Mutating a minibinder against an Anaerolineae protein

The target is the polymerase nucleotidyl transferase domain-containing protein from Anaerolineae.

Target sequence: MRPHDACTTQTGLRVQSAGEKEANWMRTIDTFLNQIRLWAAQEPEPTPVLLVGSYARGQARADSDVDLVIITATPQHYLEDESWLHAFGMVQSVQLEDWGMVQSQRVFYADMEVEFGITTPAWAHIDPVDAGTARVVRDGAQIIHDPAGMLARLLNTVNDQRTAT

Starting binder sequence: MSVVEEHEELIRRDFYEMYEENGLDPKLADEQYERFLREFEEYYQKFSPLEMRVGISPEQMVQEFLLYFIKQLKKEQQ

Co-folded model of the target and the binder:
């Protein structure tokens, strides 16, 4: 994505102000999610990614954080070395949160706040689906990357179980 | 040749404009510009391979770091 110099492409006659430079640099959610897809597709092990929360429900505000669940066989690879977070821009700070099955890294970038929920395939197991996982999915979820169909099976199972109760 | 050297005039203009618009101390501007260049070069050498994997351009990296750097200066000068 190349969000720079919008004023320059118009005429080349106007110097951008600080506010215009900040707005021109701001990523859209679609641009960010594409960066996530590119990153996940290049990881050496399968790395399913699910978008959850207000963005998945279509109810996000301009100041809403982006909530992701990232499934990995090697969560310590991502939790113990935070350098990978810089793939998505300059990291201003990281807050760690422990949610049991999910270990969250809340990251503040210059233009957005992202919660990276790191977990293992057990989070997405079926028969039975974990109750917490089911609630997250029912509240709104969008598949970002699903190289082996794990997330599709989870979402389908949760929808089927909803009608049984 | 570094990203700074390839885009020097634009980077200098953007830095001083943002520096002034954010009310930072004009007596420190040149000193902070030299610091900005040095710190950005270090950041770029370390992280550009990761950011380029997802299509973040060098120009975007400069703009992102400039925003971060100005925010840090506001904290330091307050």

All structures and binding effects here are computed rather than measured.

1. In the starting design, the first baseline, binder E21 in helix 1 touches target S17 and hydrogen-bonds to the backbone of target A18. Binder F47 in helix 2 rests against target H86. Is E21S+F47Q an upgrade for binding? Prediction: No, it is a large downgrade, and the baseline stays. The mutant cannot be placed reliably on the target, so its contacts are unknown. Serine may be too short for the hydrogen bond, and glutamine lacks the aromatic face, but neither mutation can be blamed alone.

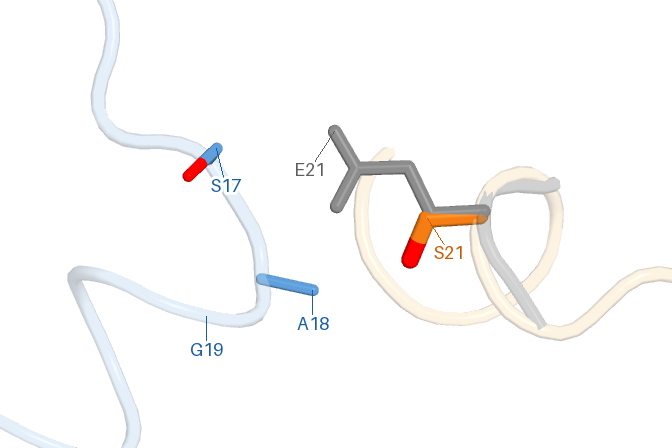
E21S is shown with the mutant laid onto the baseline pose, the old side chain in gray, the new one in orange and target S17, A18 and G19 in blue. Dashes in these pictures mark polar contacts in a single prediction; the discussion ignores those that don't recur across predictions.

2. Binder E59 in helix 3 has no consistent contact with the target. Is E59H bad news for binding? Prediction: No, it is neutral news, and the mutation is not kept. Histidine finds no steady partner either, which probably explains the tie. Elsewhere, binder E64 stops touching target W25 at no evident cost.

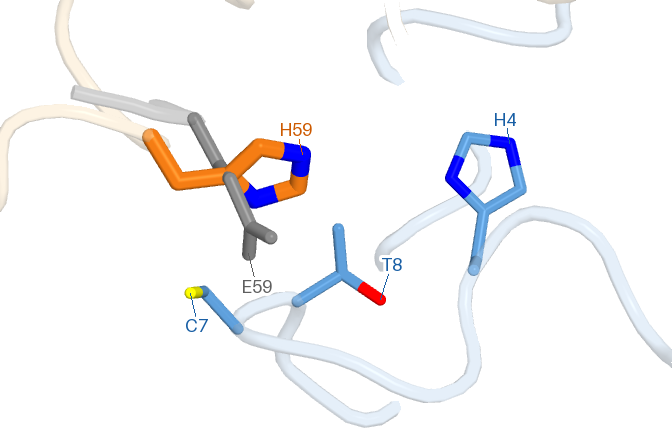
E59H is shown with target H4, C7 and T8.

3. In helix 2, binder F47 meets target H86, and binder V54 sits against target Q35 and W39. How does F47Y+V54A affect binding? Prediction: It impairs it, so the baseline stands. Y47 still meets target H86, while A54 touches target A87 and F88 in place of valine's partners. Binder D14 also stops packing against target K21. Alanine may be too small to reach target W39, though the added hydroxyl at position 47 could share the blame.

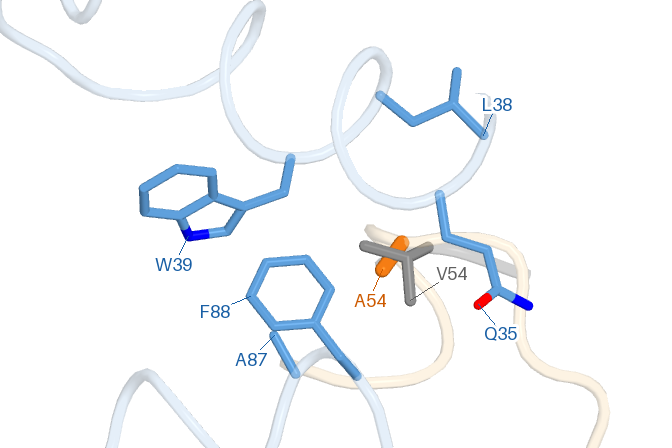
V54A is shown with target Q35, L38, W39, A87 and F88.

4. Binder Y68 in helix 3 lies against target M90 and Q92. Does Y68W raise, lower or preserve binding? Prediction: It raises it, and this mutant becomes the baseline. Tryptophan keeps the same partners as the binder shifts, although binder D14 loses its packing with target K21 and binder Y43 its hydrogen bond to the target M90 backbone. The broader ring plausibly covers the nonpolar methionine well enough to outweigh those losses.

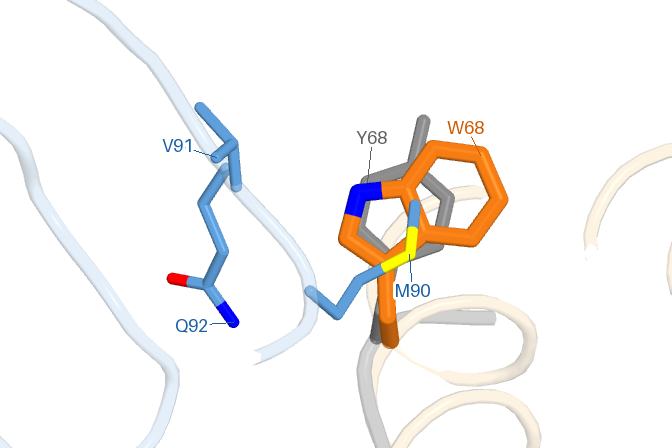
Y68W is shown with target M90, V91 and Q92.

5. Binder Q63 in helix 3 touches target W25. Does Q63D weaken binding? Prediction: No, binding looks unaffected, and the baseline keeps Q63. The binder repositions, and the negatively charged aspartate meets target K21 in a salt bridge. That gain may simply offset the lost contact with the tryptophan ring.

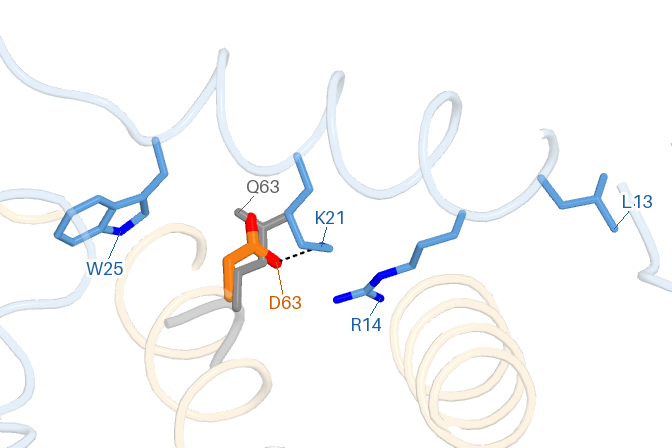
Q63D is shown with target L13, R14, K21 and W25.

6. Binder I56, in the loop between helices 2 and 3, leans on target F88, and binder Q60 in helix 3 touches target W25. What does I56E+Q60G do to the strength of the complex? Prediction: It weakens it greatly, and both mutations are dropped. No trustworthy arrangement of the complex emerges, so any explanation is tentative. Glutamate puts a charge where a hydrophobic side chain met an aromatic ring, while glycine removes a side chain and can loosen a helix. Either or both could be responsible.

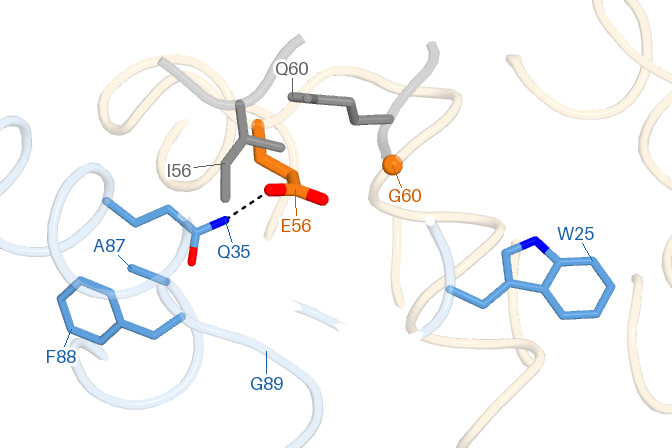
I56E+Q60G is shown with target W25, Q35, A87, F88 and G89.

7. Binder E51 in helix 2 lies against target H86, A87 and G89. Is E51Q an upgrade over the baseline for binding? Prediction: Yes, it is an upgrade, and it joins Y68W in the baseline. Glutamine stays against target A87 and G89 and hydrogen-bonds to the backbone of target H86. Its amide can donate a hydrogen to a backbone carbonyl, which charged glutamate cannot, and this likely explains the gain. Binder Q60 meanwhile loses touch with target W25, suggesting that this contact is dispensable.

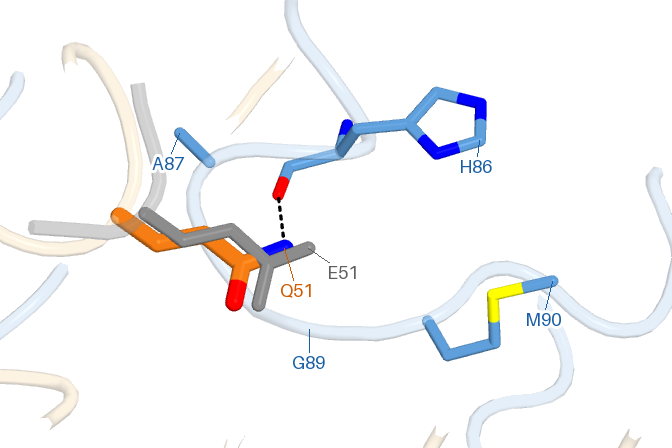
E51Q is shown with target H86, A87, G89 and M90.

8. Binder F47 in helix 2 now touches target S83 as well as H86. Is F47L bad news for binding? Prediction: No, it makes little difference, and F47 stays. Leucine keeps the contact with target H86 but not S83, and binder L50 now reaches H86 too. A nonpolar side chain without a ring seems sufficient here.

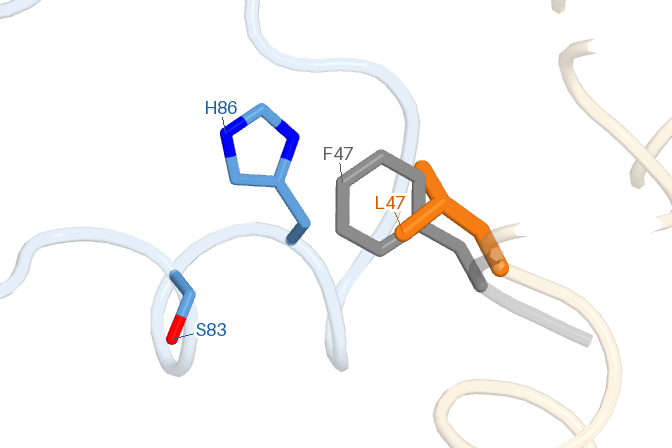
F47L is shown with target S83 and H86.

9. Binder E9 in helix 1 has no regular partner on the target. How does E9D affect binding? Prediction: It has no clear effect, and the baseline is unchanged. Aspartate makes no lasting contact either. Shortening a side chain that does not engage the target, while keeping its charge, probably changes little.

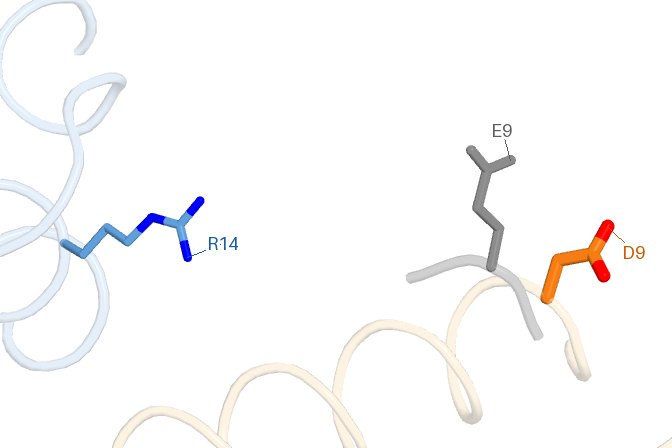
E9D is shown with target R14.

10. Binder Q51 in helix 2 hydrogen-bonds to the target H86 backbone and touches target A87 and G89. Does Q51I raise, lower or preserve binding? Prediction: It lowers it, so Q51 is retained. Isoleucine touches only target A87, and as the binder moves, its R13 leaves target V15. A branched hydrocarbon cannot make the hydrogen bond. Since glutamate also does worse than glutamine, this site appears to reward a hydrogen-bond donor.

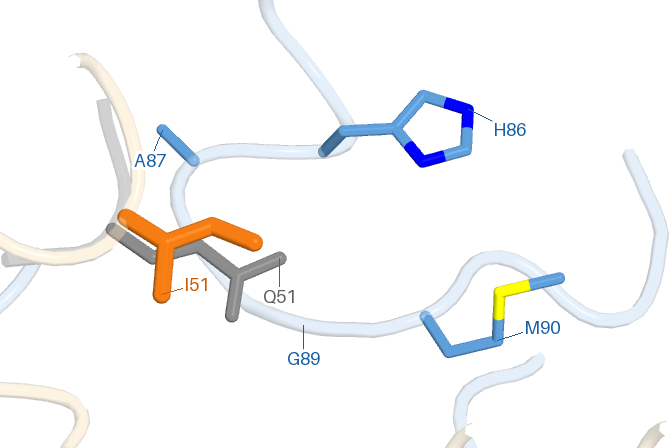
Q51I is shown with target H86, A87, G89 and M90.

11. Binder V54 in helix 2 nestles against target Q35, L38 and W39. Does V54Y weaken binding? Prediction: Yes, it does, and valine stays. Tyrosine keeps those partners and adds target Q42 and A87, while its backbone hydrogen-bonds to target Q35. The binder shifts, and its Q60 regains target W25. However, the binder R53 backbone loses its hydrogen bond to target Q42, and binder R13 leaves target V15. The bulky ring may push the binder out of a better fit, so extra contacts need not mean a better design.

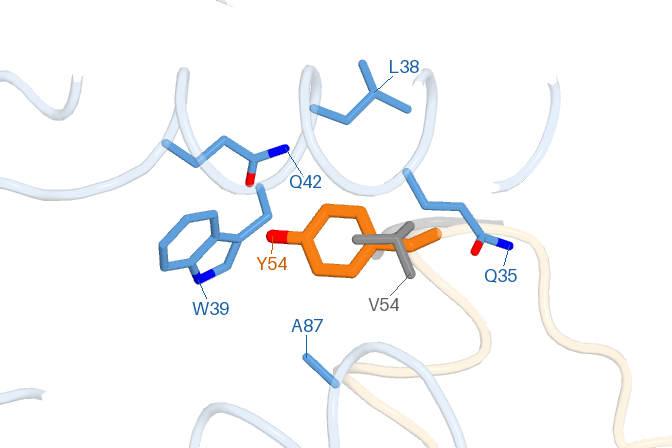
V54Y is shown with target Q35, L38, W39, Q42 and A87.

12. Binder R13 in helix 1 touches target V15, and binder K71 in helix 3 hydrogen-bonds to target Q92. What does R13K+K71N do to the strength of the complex? Prediction: Nothing notable, and neither mutation is carried forward. Neither of the shorter side chains holds a steady contact, which suggests that the original interactions contribute little.

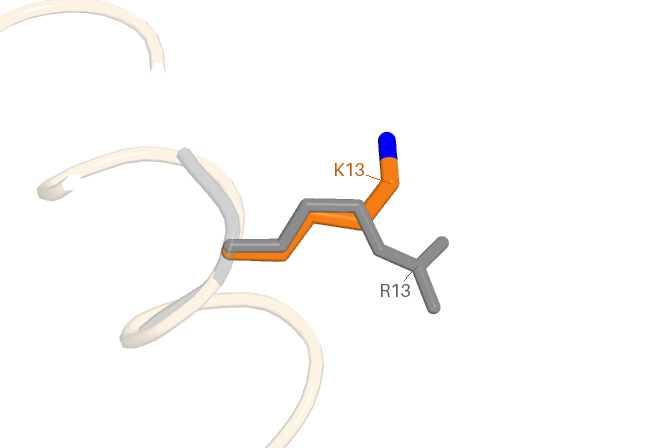
R13K is shown with the baseline binder laid onto the mutant's pose, and no target residue is near enough to draw.

13. Binder E9 in helix 1 lacks a steady partner, while binder K71 in helix 3 hydrogen-bonds to target Q92. Is E9A+K71E an upgrade for binding? Prediction: No, it is a sideways move, and the baseline holds. The binder settles differently, and neither new residue consistently engages the target. Even a charge reversal at position 71 is tolerated in this pair, again implying that its hydrogen bond is a minor one.

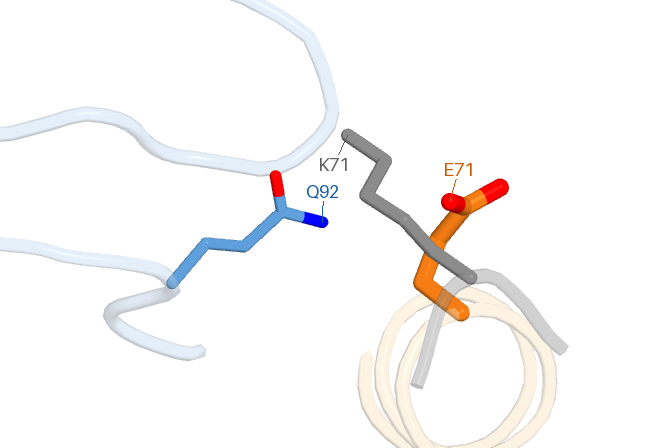
K71E is shown with target Q92.

14. Binder V54 in helix 2 contacts target Q35, L38 and W39. Is V54S bad news for binding? Prediction: Yes, binding suffers, and the mutant is set aside. Serine gives up that packing for a hydrogen bond to the target A87 backbone, and binder Q51 gains packing against target H86. These apparently do not repay the lost hydrophobic contact. Together with the tyrosine and alanine mutants, the latter also carrying F47Y, this points to a site suited to a nonpolar side chain of about valine's size.

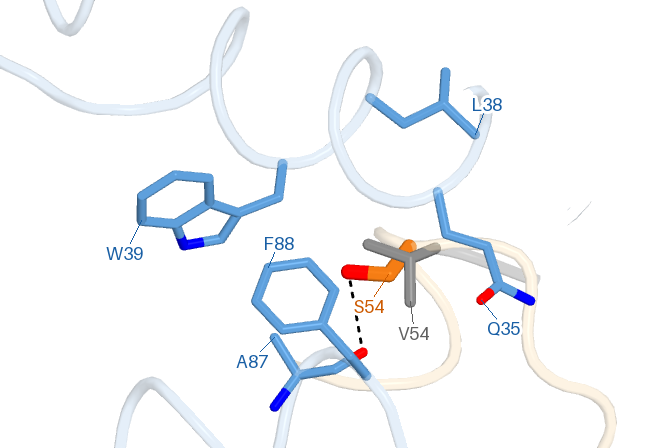
V54S is shown with target Q35, L38, W39, A87 and F88.

15. Binder D14 in helix 1 lies against target K21 and forms a salt bridge with it. Binder E64 in helix 3 touches target W25, G89 and M90 and hydrogen-bonds to the M90 backbone. How does D14M+E64G affect binding? Prediction: It improves it, and both mutations enter the baseline. M14 rests on target W25, while G64 only grazes target M90 and A110. The binder shifts, bringing its M18 against target E22 and W25 and its E21 against target A18, and taking its R13 off target V15. Flexible, nonpolar methionine suits an aromatic face, and removing the glutamate may leave room for the new fit. Neither mutation is tested alone, so the credit belongs to the pair.

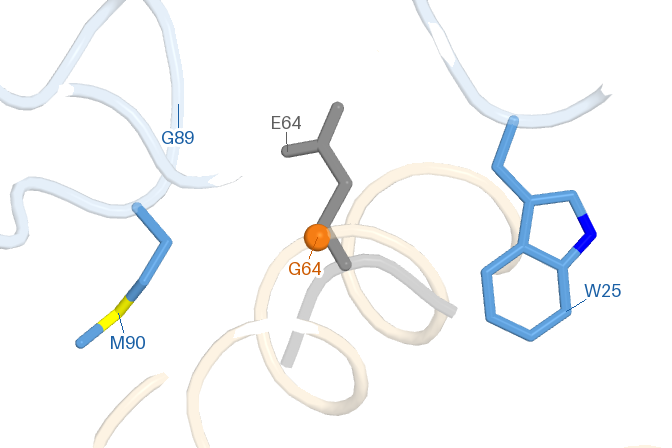
E64G is shown with target W25, G89 and M90.

The best design overall is D14M+E51Q+E64G+Y68W. It is predicted to bind far better than the starting design, and its interface is modelled with confidence.

Final binder sequence: MSVVEEHEELIRRMFYEMYEENGLDPKLADEQYERFLREFEEYYQKFSPLQMRVGISPEQMVQGFLLWFIKQLKKEQQ

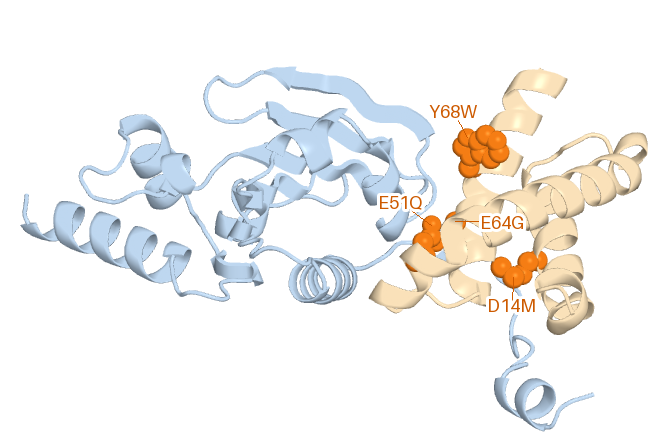
The whole final complex is shown with the target in pale blue, the binder in pale orange and the side chains that differ from the start as orange spheres.

The predictions favor a binder that covers the target from H86 to Q92 with nonpolar side chains and hydrogen bonds to the backbone. Tryptophan at binder position 68 suits target M90 and Q92, and glutamine at 51 suits the target H86 backbone. Binder position 47 accepts phenylalanine or leucine. Binder Y43, L50 and F65 also line this stretch, though they are untested. Beside target Q35 and W39, binder position 54 does best with compact, hydrophobic valine.

Around target W25, the predictions favor methionine at binder position 14 together with glycine at 64, even at the cost of a salt bridge. In that arrangement, binder M14, M18, L66 and L67 give the tryptophan nonpolar company. Nearby, binder E17 pairs with target K21, and binder E21 hydrogen-bonds to the target A18 backbone.

The mutations tried at binder positions 9, 13, 59, 63 and 71 offer no clear predicted gain. The predictions argue against isoleucine at 51, a bulky or small polar residue at 54, and the pair F47Y+V54A, and most strongly against E21S+F47Q and I56E+Q60G.